# Residue swaps in a nanobody against a STAS/SEC14 domain-containing protein

The target is a STAS/SEC14 domain-containing protein.

Target sequence: MKISTTQKRLEELSEIKYEVHIGKSSEVNYLEIMVLKFMGVYGFGSTGNSDAIFMRAIGEAVLEAWEPGALIIDLSELSYEWGDQLEYVFGMGSYKYRDMPFPIALIVGDKSEEAIRTLLVGIKSTKGLNEIGWVFKEISDAWNYIETKLKEYDSQKLL

Starting nanobody, numbered sequentially along the chain: QVQLQESGGGLVQAGGSLTLSCAVSGLIRRLLVNGWFRQAPGKEREFVAAIVTFNGTTYYTDSVKGRFTISRDNAKNTVFLQMNSLKPEDTAVYYCAALERFSLELLEQPDEYDYWGQGTQVTVSS

All structures and outcomes here are computed predictions, and none has been tested by experiment.

## Step 1: L32V, F54R and L104W

With L32V, F54R and L104W, the binder ends up binding far worse, by prediction, than its parent, the best design so far. In the parent, CDR1 residue Leu32 rests against target Glu87, and CDR2 residue Phe54 against target Phe90 and Trp134. Leu104, in CDR3, makes a backbone hydrogen bond with target Leu120 and packs on target Val121, Lys127, Glu131 and Ile132.

The variant has no reliable pose. A charge beside two aromatic rings or an oversized residue at 104 could be responsible, but simultaneous swaps cannot be judged separately. The parent stays.

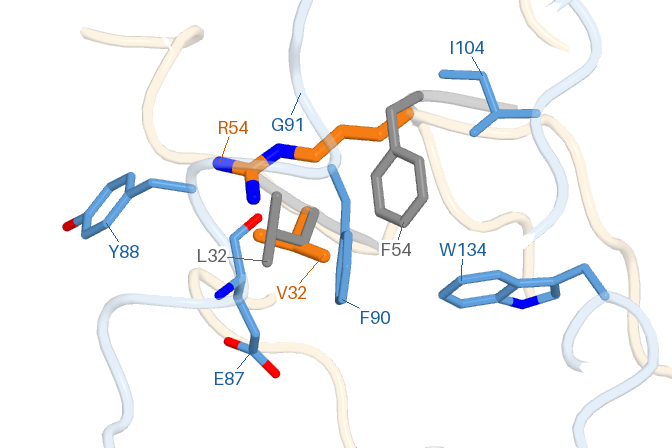
F54R and L32V laid onto the parent's pose near target Glu87, Phe90 and Trp134, with old side chains gray, new ones orange and target residues blue. The close-ups each come from a single predicted structure, whose polar contacts are dashed; some don't hold up in repeat predictions, and the text doesn't count them.

## Step 2: G56S and T57L

Introduce G56S and T57L, both in CDR2, and what you get is a predicted decline in binding. The parent's Gly56 only grazes target Tyr153, while Thr57 packs on target Trp134 and hydrogen-bonds to target Tyr145. Leucine may be too bulky here, although the variant's placement is too uncertain to tell. Neither swap is kept.

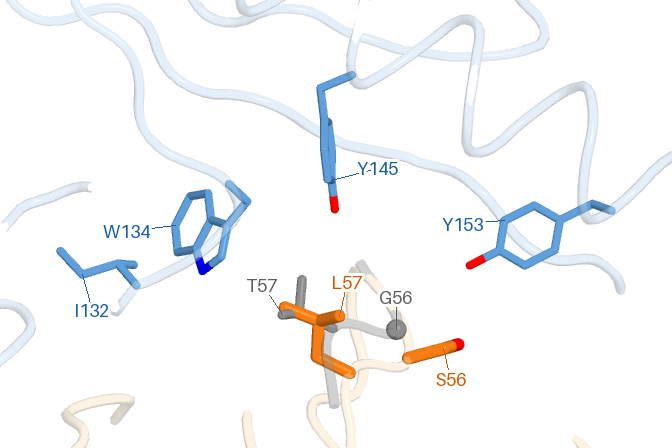
T57L and G56S with target Ile132, Trp134, Tyr145 and Tyr153.

## Step 3: F102D

The F102D variant's predicted affinity sinks far below the parent's. Phe102, in CDR3, lies against target Leu120, Ile132 and Trp134, and its backbone hydrogen-bonds to target Glu87. With aspartate, no convincing complex forms in the model. The likely reason is that a small, charged side chain cannot cover this hydrophobic patch and is costly to strip of water. Phe102 stays.

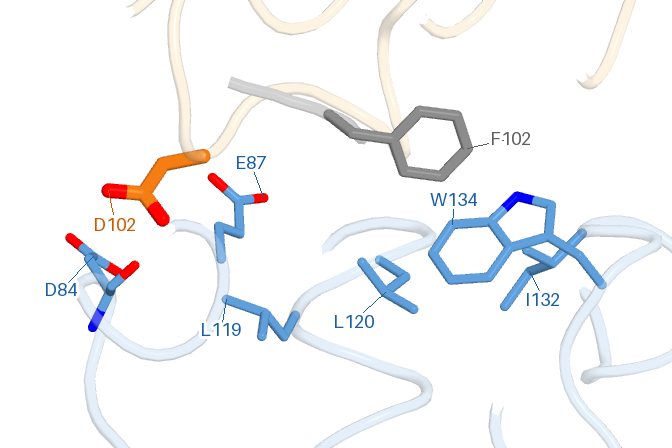
F102D laid onto the parent's pose, with target Glu87, Leu120, Ile132 and Trp134.

## Step 4: V33T, T57D and Q109K

Modeling suggests that, with V33T, T57D and Q109K, the binder loses affinity for the target. Neither Val33 in CDR1 nor Gln109 in CDR3 touches the target consistently. Suspicion therefore falls on Asp57, which would put a charge where threonine meets target Trp134. Without a dependable pose or a single-swap variant, this remains a guess. All three swaps are dropped.

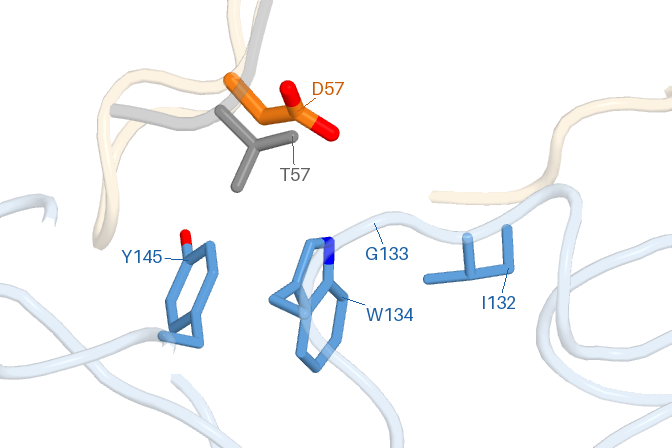
T57D with target Ile132, Trp134 and Tyr145.

## Step 5: G56F

The binder with G56F roughly matches the parent in predicted affinity. Where glycine brushes target Tyr153, the new ring packs on Pro101 in a target loop. The binder's Asn55 also gains contact with target Trp134, while its Glu105 loses contact with target Gly122. There is evidently room for a ring, but the gains and losses may cancel. The parent is unchanged.

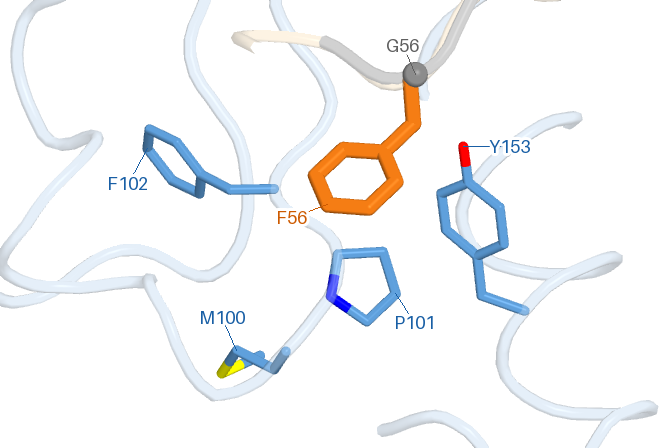
G56F with target Met100, Pro101, Phe102 and Tyr153.

## Step 6: N55L

In the presence of N55L, predicted binding appears greatly diminished. Asn55, in CDR2, packs on Ile104 in a target strand and hydrogen-bonds to its backbone. Leucine is similar in size but has no polar group, and the variant cannot be placed with confidence. This suggests that the asparagine's amide matters more than its bulk. Asn55 is retained.

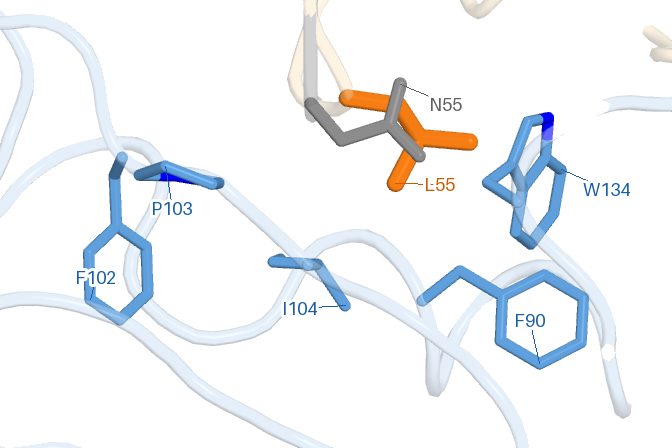
N55L laid onto the parent's pose, with target Pro103, Ile104 and Trp134.

## Step 7: T57A

As for T57A, the binder ends up with better predicted binding. Alanine keeps the packing on target Trp134 but gives up threonine's hydrogen bond to target Tyr145. Elsewhere in the binder, Glu105 trades contact with target Gly122 for target Lys127, and Phe102 loses its backbone hydrogen bond to target Glu87.

These contacts do not readily explain the gain. A smaller side chain may let CDR2 settle more comfortably against the tryptophan, which would also fit the results with leucine and aspartate. The T57A variant becomes the parent.

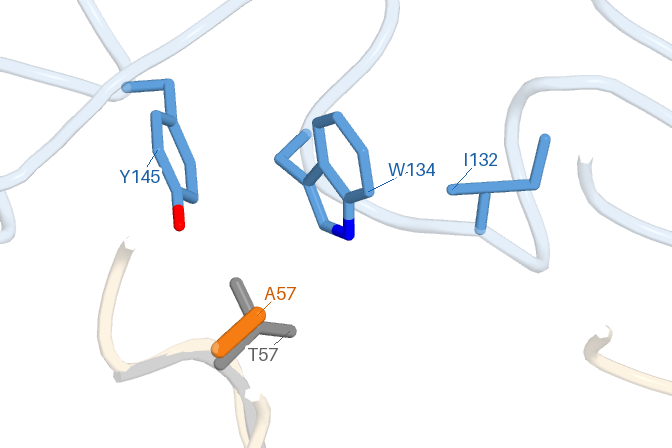
T57A with target Ile132, Trp134 and Tyr145.

## Step 8: G56A and Y59T

Introduce G56A and Y59T and the model gives a steep decline in binding. Gly56 has only glancing contact with target Lys149 and Tyr153. Tyr59, also in CDR2, packs on target Ile132 and hydrogen-bonds to that residue's backbone and to target Trp134.

No trustworthy pose emerges. Since position 56 has already accepted phenylalanine, the likelier problem is that threonine is too short to reach tyrosine's partners. Both swaps are discarded.

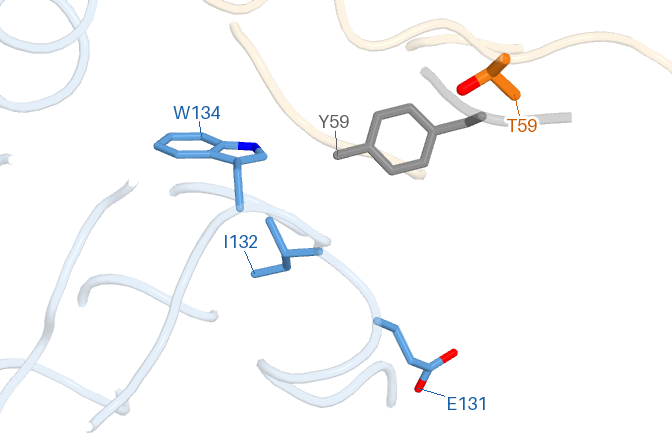
Y59T with target Glu131, Ile132 and Trp134.

## Step 9: G56F and E105D

The affinity of the variant with G56F and E105D probably rises above the parent's. Phe56 again packs on target Pro101. In CDR3, Asp105 preserves glutamate's backbone hydrogen bond with target Val121 and its hydrogen bond to target Ser125, and now forms a salt bridge with target Lys127. Framework residue Ala75 also gains contact with target Arg98.

The shorter acid may hold its charge in a better position for the lysine. G56F alone made little difference on the earlier parent, which points toward E105D, but that swap is not tested by itself. Both are carried forward.

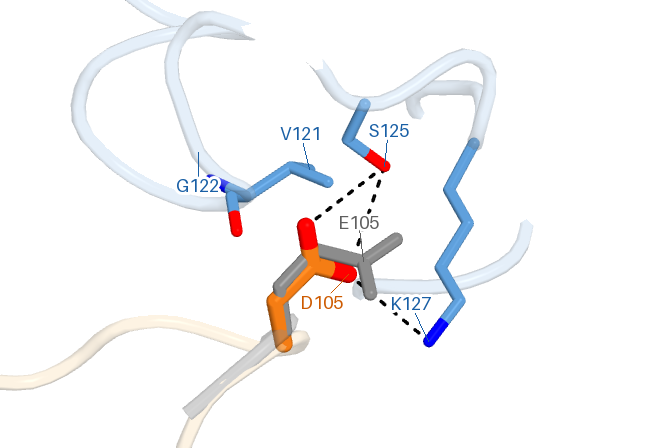
E105D with target Val121, Gly122, Ser125 and Lys127.

## Step 10: L32H, Y59H and L104Y

Modeling suggests that, upon L32H, Y59H and L104Y, the binder loses much of its affinity. The parent's Leu32 contacts target Glu87, Tyr59 bonds to target Ile132 and Trp134, and Leu104 sits between target Val121 and Ile132. Histidine may fall short of tyrosine's partners, and Tyr104 may crowd its site. The pose is too doubtful to distinguish these possibilities, and the parent stands.

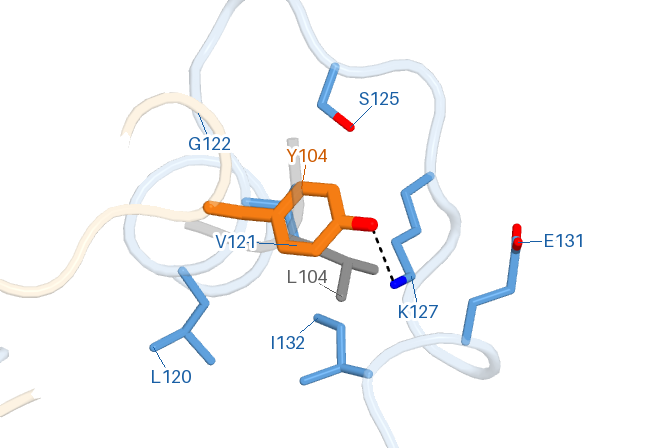
L104Y with target Leu120, Val121, Lys127, Glu131 and Ile132.

## Step 11: N55K

The binder with N55K is predicted to underperform the parent by a wide margin, and it finds no clear pose. Lysine can donate hydrogen bonds, but it is longer than asparagine and charged. Together with N55L, this suggests that the backbone of target Ile104 needs a short, neutral, polar partner. The swap is rejected.

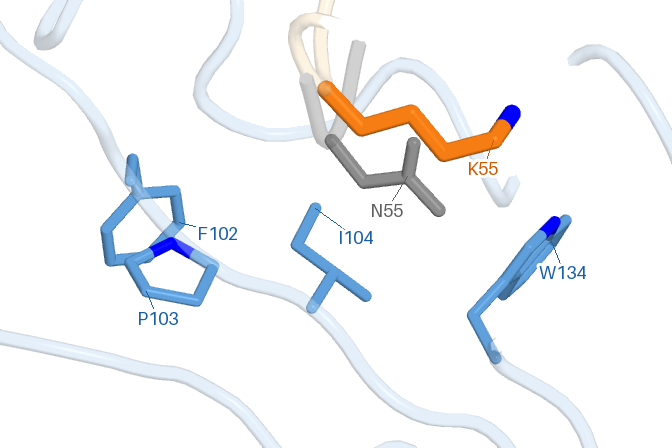
N55K with target Pro103, Ile104 and Trp134.

## Step 12: F54W and Y59F

In the presence of F54W and Y59F, modeled binding appears sharply reduced. The first swap enlarges the ring that packs on target Phe90 and Trp134. The second removes the hydroxyl that lets Tyr59 hydrogen-bond to target Ile132 and Trp134. Either could account for the lack of a reliable pose, so keeping both positions aromatic is apparently not enough. Neither swap is kept.

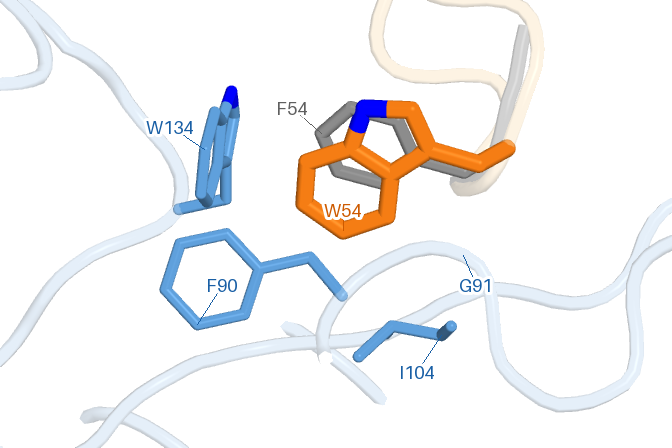
F54W with target Phe90, Gly91, Ile104 and Trp134.

## Step 13: Y59W

As for Y59W, the binder ends up far weaker in the prediction, with no settled position on the target. This swap isolates position 59. Tryptophan offers a ring and a hydrogen-bond donor, but in a different geometry. Every replacement tried here lacks a hydroxyl at tyrosine's reach, which is plausibly what target Ile132 and Trp134 require. Tyr59 remains.

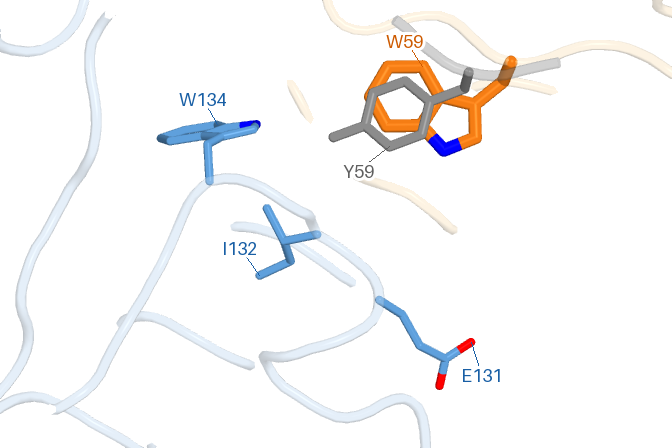
Y59W with target Glu131, Ile132 and Trp134.

## Step 14: D105L

Introduce D105L and the result is a large drop in predicted binding. Leucine could in principle keep the backbone bond to target Val121, but it can replace neither the hydrogen bond to target Ser125 nor the salt bridge to target Lys127. The modeled complex becomes unreliable, suggesting that these polar contacts help anchor CDR3. Asp105 stays.

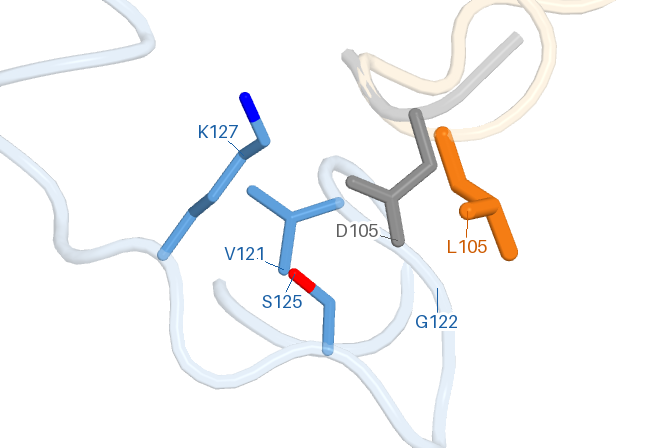
D105L with target Val121, Gly122, Ser125 and Lys127.

## Step 15: L32G

The L32G variant's affinity probably exceeds the parent's. Glycine gives up leucine's packing on target Glu87 and makes no lasting contact of its own. The binder's Tyr59 also stops packing on target Ile132, though it keeps its hydrogen bonds.

Lost contacts do not explain the improvement. Perhaps leucine is an awkward neighbor for the acid, or glycine lets CDR1 relax. This variant is the new parent.

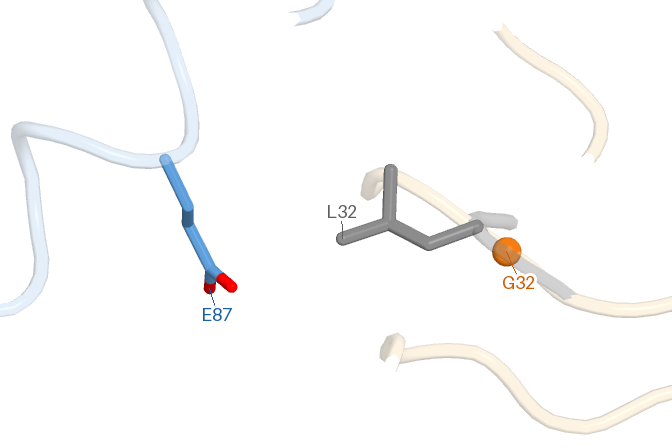
L32G with target Glu87.

## Step 16: R29Y, S103V and Q109K

Modeling suggests that, with R29Y, S103V and Q109K, the binder gains affinity. Positions 29 in CDR1 and 109 in CDR3 make no steady target contact before or after. Val103 gives up serine's hydrogen bond to the backbone of target Val121 and only skims the target from Leu119 to Gly122.

The new interactions arise nearby in CDR3. Arg101 packs on target Glu87 and forms a salt bridge with it, and Asp105 packs on target Lys127. The benefit may thus be indirect, through the loop's position, and no single swap can claim it. All three are carried forward.

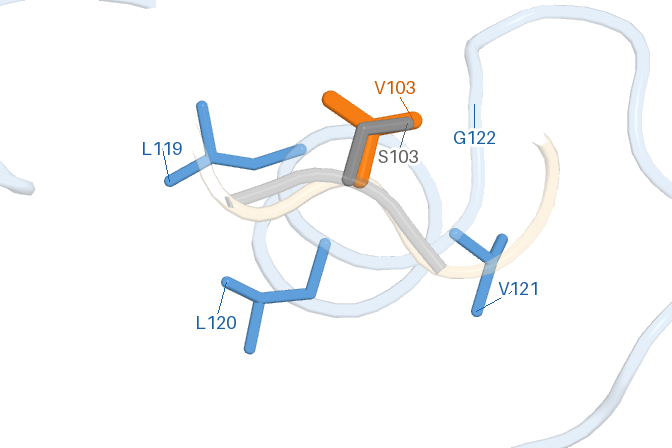
S103V with target Leu119, Leu120, Val121 and Gly122.

## Step 17: F54Y, V103Y and L104F

The binder with F54Y, V103Y and L104F is expected to bind less well than the parent. Tyr54 keeps phenylalanine's contacts, adds packing on target Glu87 and Gly91, and hydrogen-bonds to Glu87. Tyr103 touches the target only lightly, and Phe104 keeps leucine's partners.

Elsewhere in the binder, Phe102 regains its backbone bond to target Glu87, while Arg101 stops packing on that residue and forms a salt bridge with target Asp84. Asn55 loses its hydrogen bond to target Ile104. Given the sensitivity of position 55, that loss may outweigh the additions. The swaps are dropped.

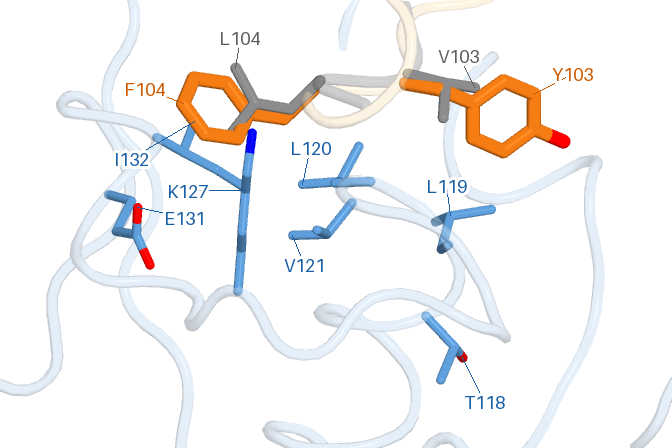
L104F and V103Y with target Leu119, Leu120, Val121, Lys127 and Ile132.

## Step 18: T53V

In the presence of T53V, predicted binding appears essentially unaffected. Valine has nearly the same shape as threonine, and neither makes steady contact with the target from this CDR2 position, so little change is to be expected. The parent keeps Thr53.

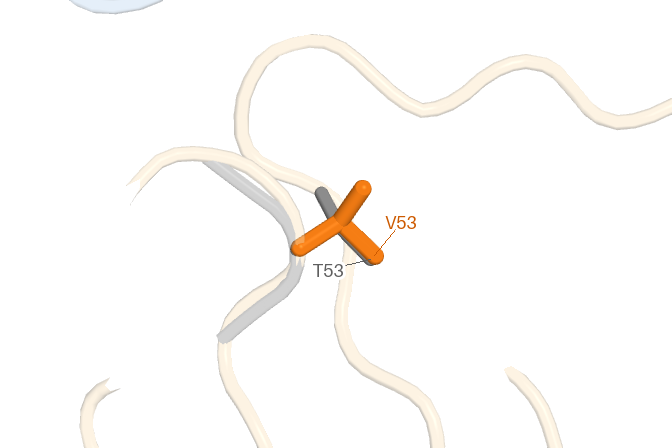
T53V, with no target residue close enough to be drawn.

## The final design

The best design comes from step 16 and carries R29Y, L32G, G56F, T57A, S103V, E105D and Q109K. It is predicted to bind far better than the starting nanobody, and its interface is modeled with confidence.

Final sequence: QVQLQESGGGLVQAGGSLTLSCAVSGLIYRLGVNGWFRQAPGKEREFVAAIVTFNFATYYTDSVKGRFTISRDNAKNTVFLQMNSLKPEDTAVYYCAALERFVLDLLEKPDEYDYWGQGTQVTVSS

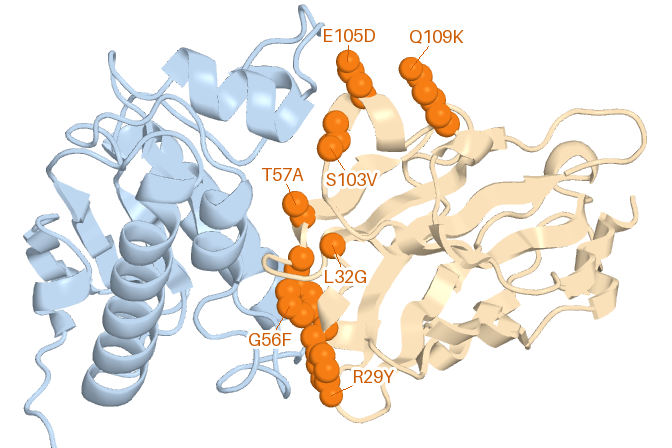
The final complex, with the target pale blue, the binder pale orange and side chains that differ from the start shown as orange spheres.

## What this target wants from a binder

The predictions favor hydrophobic packing around target Trp134, supplied by CDR2 and CDR3. The binder's Phe54 covers target Phe90 and Trp134, Phe102 covers target Leu120, Ile132 and Trp134, and a small alanine suits position 57. Leu104 packs on target Val121 and Ile132. Every variant altering 54 or 104 fares worse in the model, though always in company with other swaps.

They also favor precisely placed polar groups: asparagine at 55 for the backbone of target Ile104, tyrosine at 59 for target Ile132 and Trp134, and an acid at 105, probably best aspartate, for target Ser125 and Lys127. Binder residues 104 and 105 pair with the target's backbone at Leu120 and Val121, and Arg101 adds a salt bridge to target Glu87. At the margins, glycine is preferred to leucine at 32, and position 56 accepts a ring against target Pro101.

The clearest things to avoid, according to the predictions, are an acid at 102, leucine or lysine at 55, tryptophan at 59 and a hydrophobic replacement for the acid at 105. Extra contacts are no guarantee of better predicted binding, especially when they come at the cost of these anchors.